# Side-chain swaps in a minibinder against a hydrogenase maturation protease

The target was a hydrogenase maturation protease from Pseudomonadota: MNDWLIIGIGNRLRRDDAVGPRVVDRLEKRGLQCQEHSGEGAGLISAWEAYPRVLLIDATRSDAKPGTIHQINAIEQTVPTDLFHYSSHQFGVAEAIEMARTLKRLPDQLWLVGIEGENFGYGEELTPQVNNVLDQAEQIILARIRA

The starting design was an 81-residue minibinder: NSSADNYSPEEIQEVLRLIKQDIKEQREEMEVFDLGDLIIIALPGGNYAAYDPDNEVLVAKHGGKEVKVPMSKEEFEEFAQ

All structures and changes in binding described here were computed, not measured.

The binder laid a five-stranded sheet against the target. Its F33, I40, A42, Y48, A50 and V59 covered a nonpolar patch formed by the target's A42, F91, M99 and L103. At the rim, binder D37 made a salt bridge with target R105, while binder E31 and D37 sat near like charges, the target's E40 and E49. Each variant was compared with the parent sequence, the best design up to that point.

## 1. L35V and L43F

The model suggested that L35V with L43F left affinity about where it was. The shorter loop residue at 35 moved from target S46 to A42 and I45, while position 43, on strand 2, stayed marginal to the interface. The pose shifted, trading contacts without evident gain, and the parent sequence was kept.

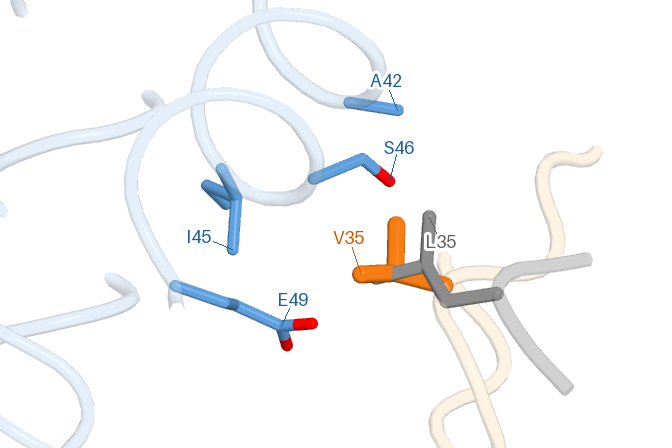
L35V beside target A42, I45, S46 and E49, with the old side chain gray, the new one orange and the target's residues blue. Throughout, dashed lines are the polar contacts of just the one model drawn; the description keeps to bonds found in a majority of the models.

## 2. E31K and F33M

Against the E31K/F33M variant, the parent sequence was the better predicted binder. On strand 1, K31 removed the repulsion with target E40 but lost the hydrogen bond to H89. M33 reached target E40 and F91 as well as A42. Neither swap could be blamed individually, and both were dropped.

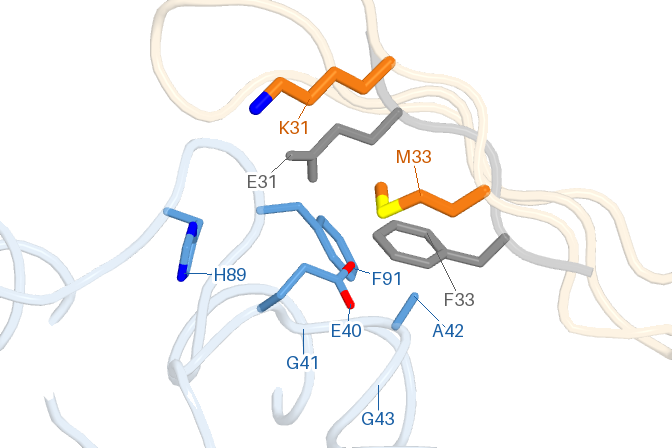
F33M and E31K near target E40, A42, H89 and F91.

## 3. E31A and D37N

With E31A and D37N, the modelled hold on the target was essentially unchanged. A31 gave up the hydrogen bond to target H89. In the loop, N37 hydrogen-bonded to target E49 but surrendered the R105 salt bridge, holding that residue through a backbone hydrogen bond. Relief from repulsion may have offset these losses. The parent sequence stayed.

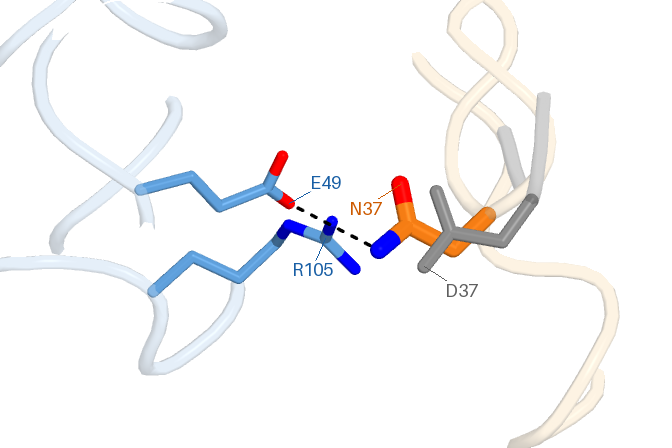
D37N with target E49 and R105.

## 4. I39V and H62R

The I39V/H62R variant was predicted to gain affinity and became the parent sequence. Neither position, on strands 2 and 4, touched the target steadily before or after. The pose shifted: binder E31 left target E40, and both E31 and the E29 backbone hydrogen-bonded to target Q90. Similar changes had appeared in variant 1 without benefit, so the contacts did not fully explain the gain.

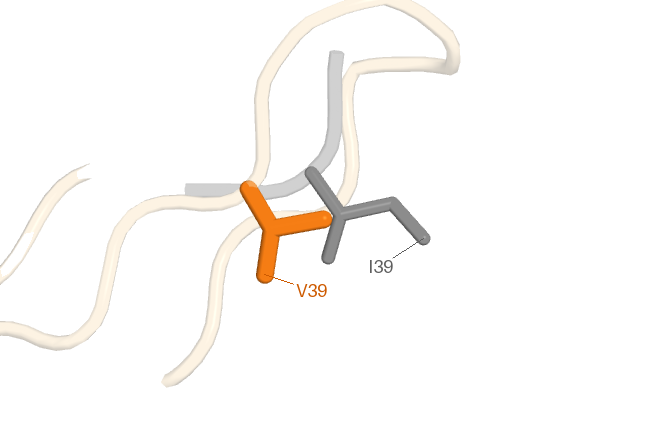
I39V, with no target residue close enough to be drawn.

## 5. F33Y

F33Y probably made no difference to predicted binding. Tyrosine covered target E40 and A42 just as phenylalanine had, and its hydroxyl found no partner. Binder E31 lost its hydrogen bond to target Q90 at no apparent cost. F33 was retained.

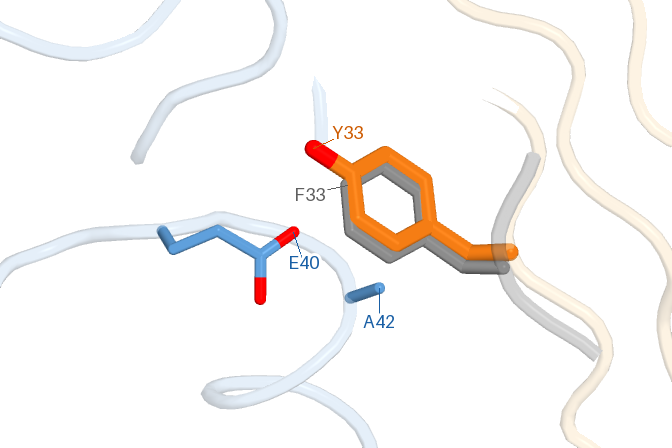
F33Y against target E40 and A42.

## 6. D37F, D52W and V59H

The model suggested that D37F, D52W and V59H together left affinity far lower, and it could not place the binder reliably. The swaps removed the acid paired with target R105, added bulk on strand 3 near L103, and put a polar ring where strand 4 had rested on T102 and L103. Any of these could have spoiled the fit, and none was kept.

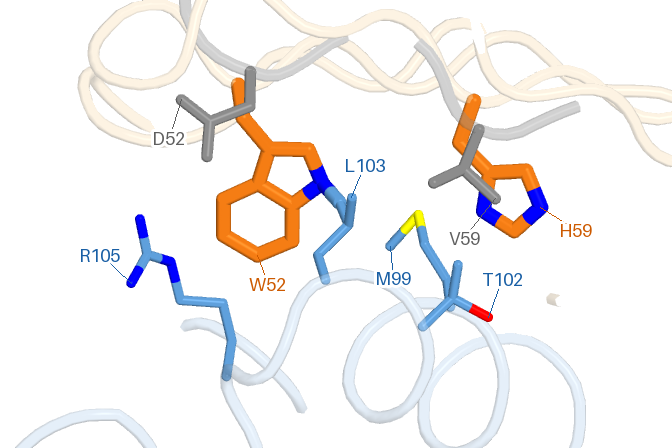
V59H and D52W near target M99, T102, L103 and R105.

## 7. E29R, L35V and L38E

Between the parent sequence and the E29R/L35V/L38E variant, the prediction strongly favored the parent, which stayed. Among these loop swaps, R29 lost the backbone hydrogen bond to target Q90, and V35 settled against I45 and R105 as the pose moved. E38 formed a salt bridge with target R105 but abandoned the leucine's packing on M99. Placing a charge beside that nonpolar patch was a plausible cost.

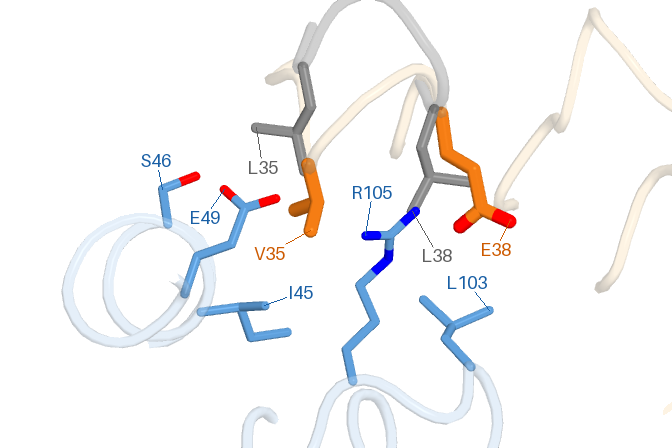
L35V and L38E near target I45, L103 and R105, with the old binder laid onto the new pose.

## 8. E66I

With E66I, the computed hold tightened, and the swap was carried forward. On strand 5, glutamate had hydrogen-bonded to target T102. Isoleucine instead leaned on target E98, which also gained a hydrogen bond from binder Y48. A nonpolar side chain likely suited this spot better than an acid close to another acid.

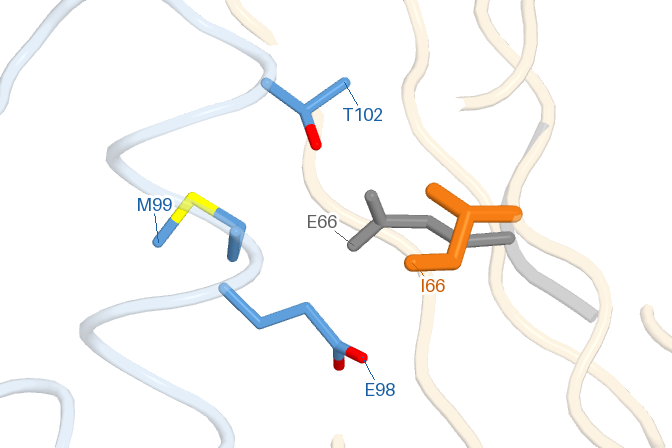
E66I beside target E98, M99 and T102.

## 9. E29R

The E29R variant was expected to keep the parent's affinity. This loop position held target Q90 through a backbone hydrogen bond, which survived the charge reversal. E29 stayed, but the result pointed away from E29R as the sole cause of the loss in variant 7.

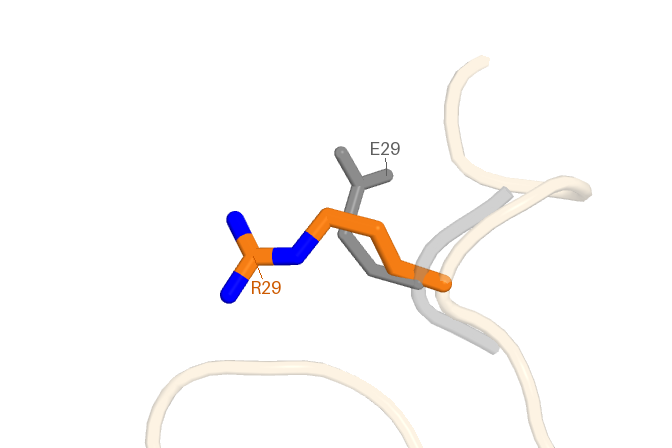
E29R, with no target residue near enough to show.

## 10. L43H

L43H was predicted to impair binding severely and was discarded. Both side chains only grazed the target, yet binder E29 and E31 lost their hydrogen bonds to target Q90, and L38 slid from M99 to L103. Since phenylalanine had been tolerated here in variant 1, a large nonpolar residue may have helped shape the binding face indirectly.

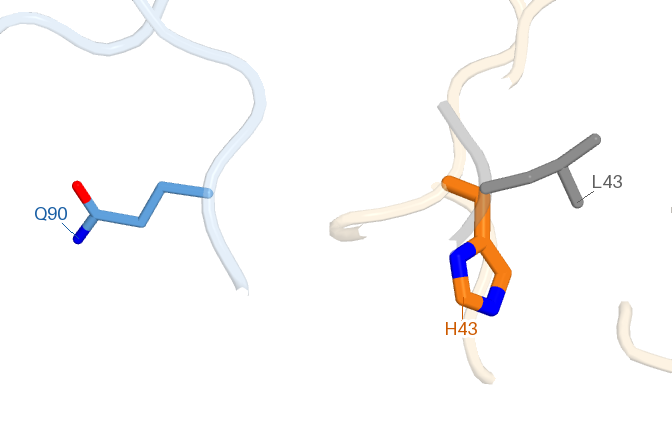
L43H near target Q90.

## 11. E29D, F33W and A50F

The model suggested that E29D, F33W and A50F left affinity much lower, with no dependable pose. Besides shortening the loop acid, the swaps enlarged residues that lay against target E40 and A42 (position 33) and M99 (position 50, strand 3). Crowding was a plausible cause, though no swap was isolated. The parent sequence stood.

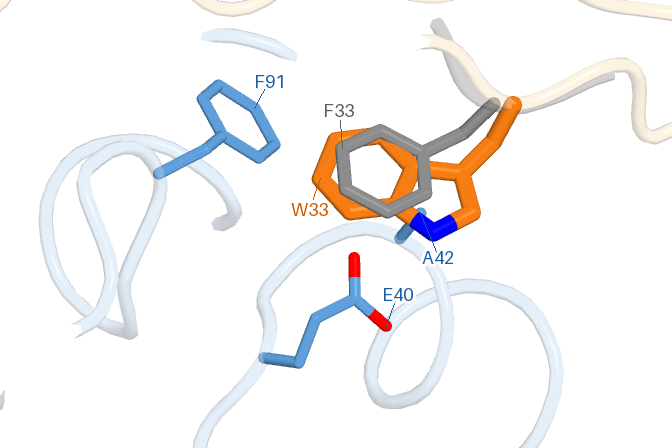
F33W near target E40, A42 and F91.

## 12. Y48K

Compared with Y48K, the parent sequence was by far the better predicted binder and was kept. The strand 3 tyrosine had packed against target F91, E95 and M99 and hydrogen-bonded to E98. With lysine, no convincing complex emerged. Its charge might have suited the nearby acids, but it apparently could not replace the ring's broad nonpolar surface.

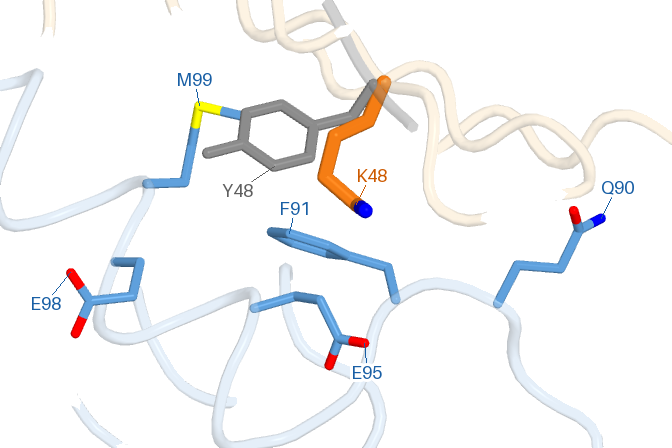
Y48K among target F91, E95, E98 and M99.

## 13. I66M

With I66M, the predicted hold was about the same. Methionine kept the contact with target E98 and also reached T102. Either nonpolar side chain seemed adequate on strand 5, and I66 remained.

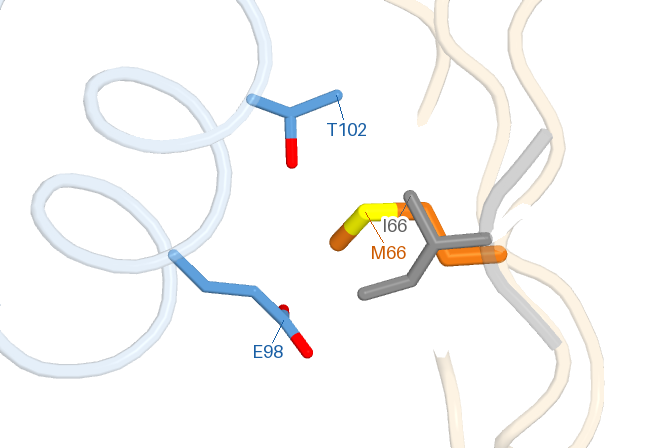
I66M against target E98 and T102.

## 14. E29D, L43V and K68G

The E29D/L43V/K68G variant was predicted to lose much of its affinity and was set aside. D29 preserved the backbone hydrogen bond to target Q90, and V43 remained peripheral. G68, on strand 5, lost the lysine's packing on target T102 and the hydrogen bond to its backbone. Binder Y48 also let go of target E95 and E98. Losing K68 was the most direct explanation, but V43 could have contributed.

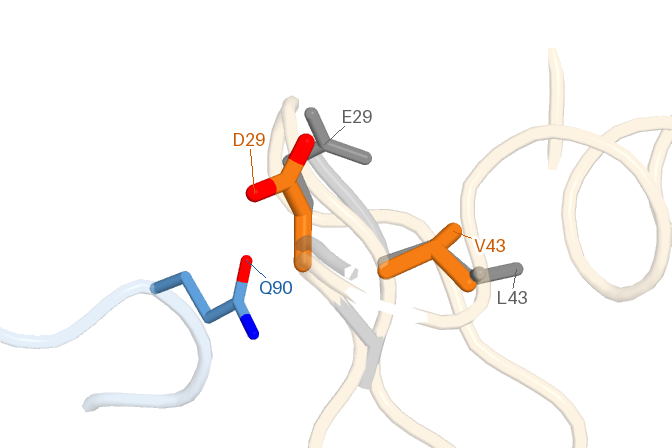
E29D and L43V near target Q90.

## 15. I40M

I40M greatly impaired modelled binding, so I40 stayed. This strand 2 isoleucine had bridged target A42, F91 and M99, whereas methionine held only F91. Binder L38 also came off target M99. The compact, branched shape probably fitted the patch better than a longer, flexible chain.

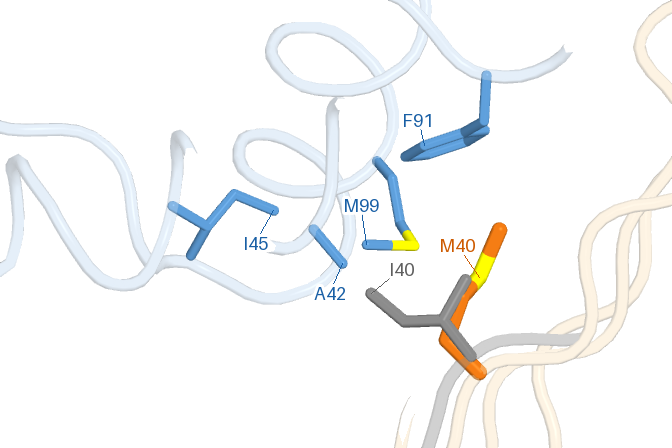
I40M among target A42, I45, F91 and M99.

## 16. G46N, D52E and K61S

The model suggested that G46N, D52E and K61S together raised affinity, and this variant became the parent sequence. On strand 3, N46 hydrogen-bonded to the backbone of target Q90 and packed on E95, both of which glycine had only brushed. The longer E52 reached target L103 and formed a salt bridge with R105. These additions apparently outweighed the losses, including the strand 4 salt bridge from K61 to target E98.

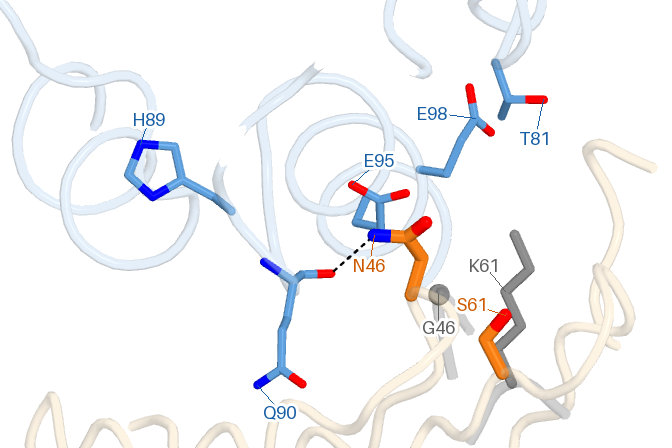
G46N and K61S near target Q90, E95 and E98.

## 17. A42F and P44L

Of the parent sequence and the A42F/P44L variant, the parent was predicted to bind better and was retained. On strand 2, binder F42 spread across target Q90, F91, E95 and M99, where alanine had made little contact, while position 44 stayed marginal. However, binder I40 lost target A42 and L38 lost M99, so the ring may have displaced useful packing.

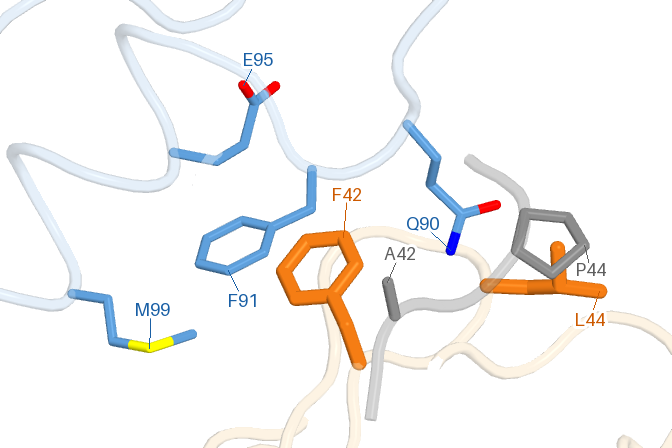
A42F and P44L near target Q90, F91, E95 and M99.

## 18. E29H, I40M and N46G

With E29H, I40M and N46G, the computed hold loosened sharply, and the variant was dropped. H29 and G46 each lost a hydrogen bond to target Q90, and M40 traded F91 for I45. I40M alone had been very costly in variant 15, so it may have explained much of this loss.

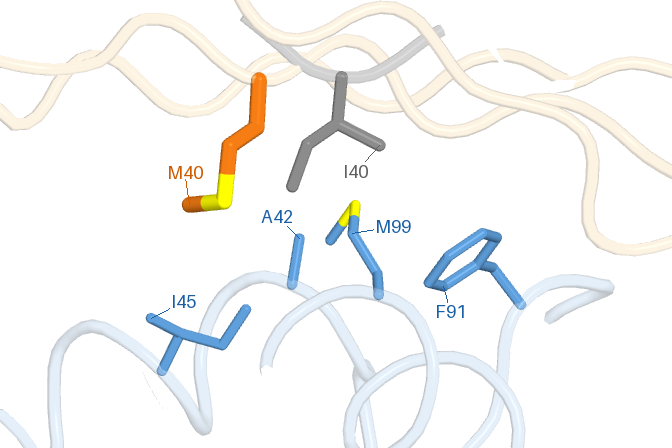
I40M beside target A42, I45, F91 and M99.

## The final design

Variant 16 was the best overall, carrying I39V, G46N, D52E, K61S, H62R and E66I. It had a confidently modelled interface and was predicted to bind far better than the starting design.

Its sequence was: NSSADNYSPEEIQEVLRLIKQDIKEQREEMEVFDLGDLVIIALPGNNYAAYEPDNEVLVASRGGKIVKVPMSKEEFEEFAQ

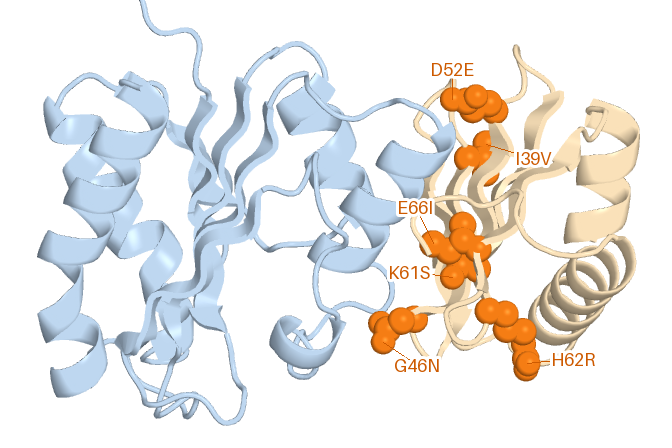
The final complex, with the target pale blue, the binder pale orange and side chains that differ from the start as orange spheres.

## What this target wants from a binder

The predictions favored close-fitting nonpolar cover over the target's A42, F91, M99 and L103. Binder I40 and Y48 had the clearest support, with phenylalanine or tyrosine at 33, L38, A50 and V59 completing the surface. Position 66, near target E98 and T102, preferred isoleucine or methionine to glutamate.

At the rim, the favored design paired binder D37 and E52 with target R105. It hydrogen-bonded to target Q90 through N46, E31 and the backbone at 29, and to the T102 backbone through K68, although these bonds were not shown to be individually necessary.

The predictions argued against methionine at 40, lysine at 48 and histidine at 43. Less certainly, since these swaps came in groups, they also disfavored bulky rings at 42 and 50, an acid at 38 and glycine at 68.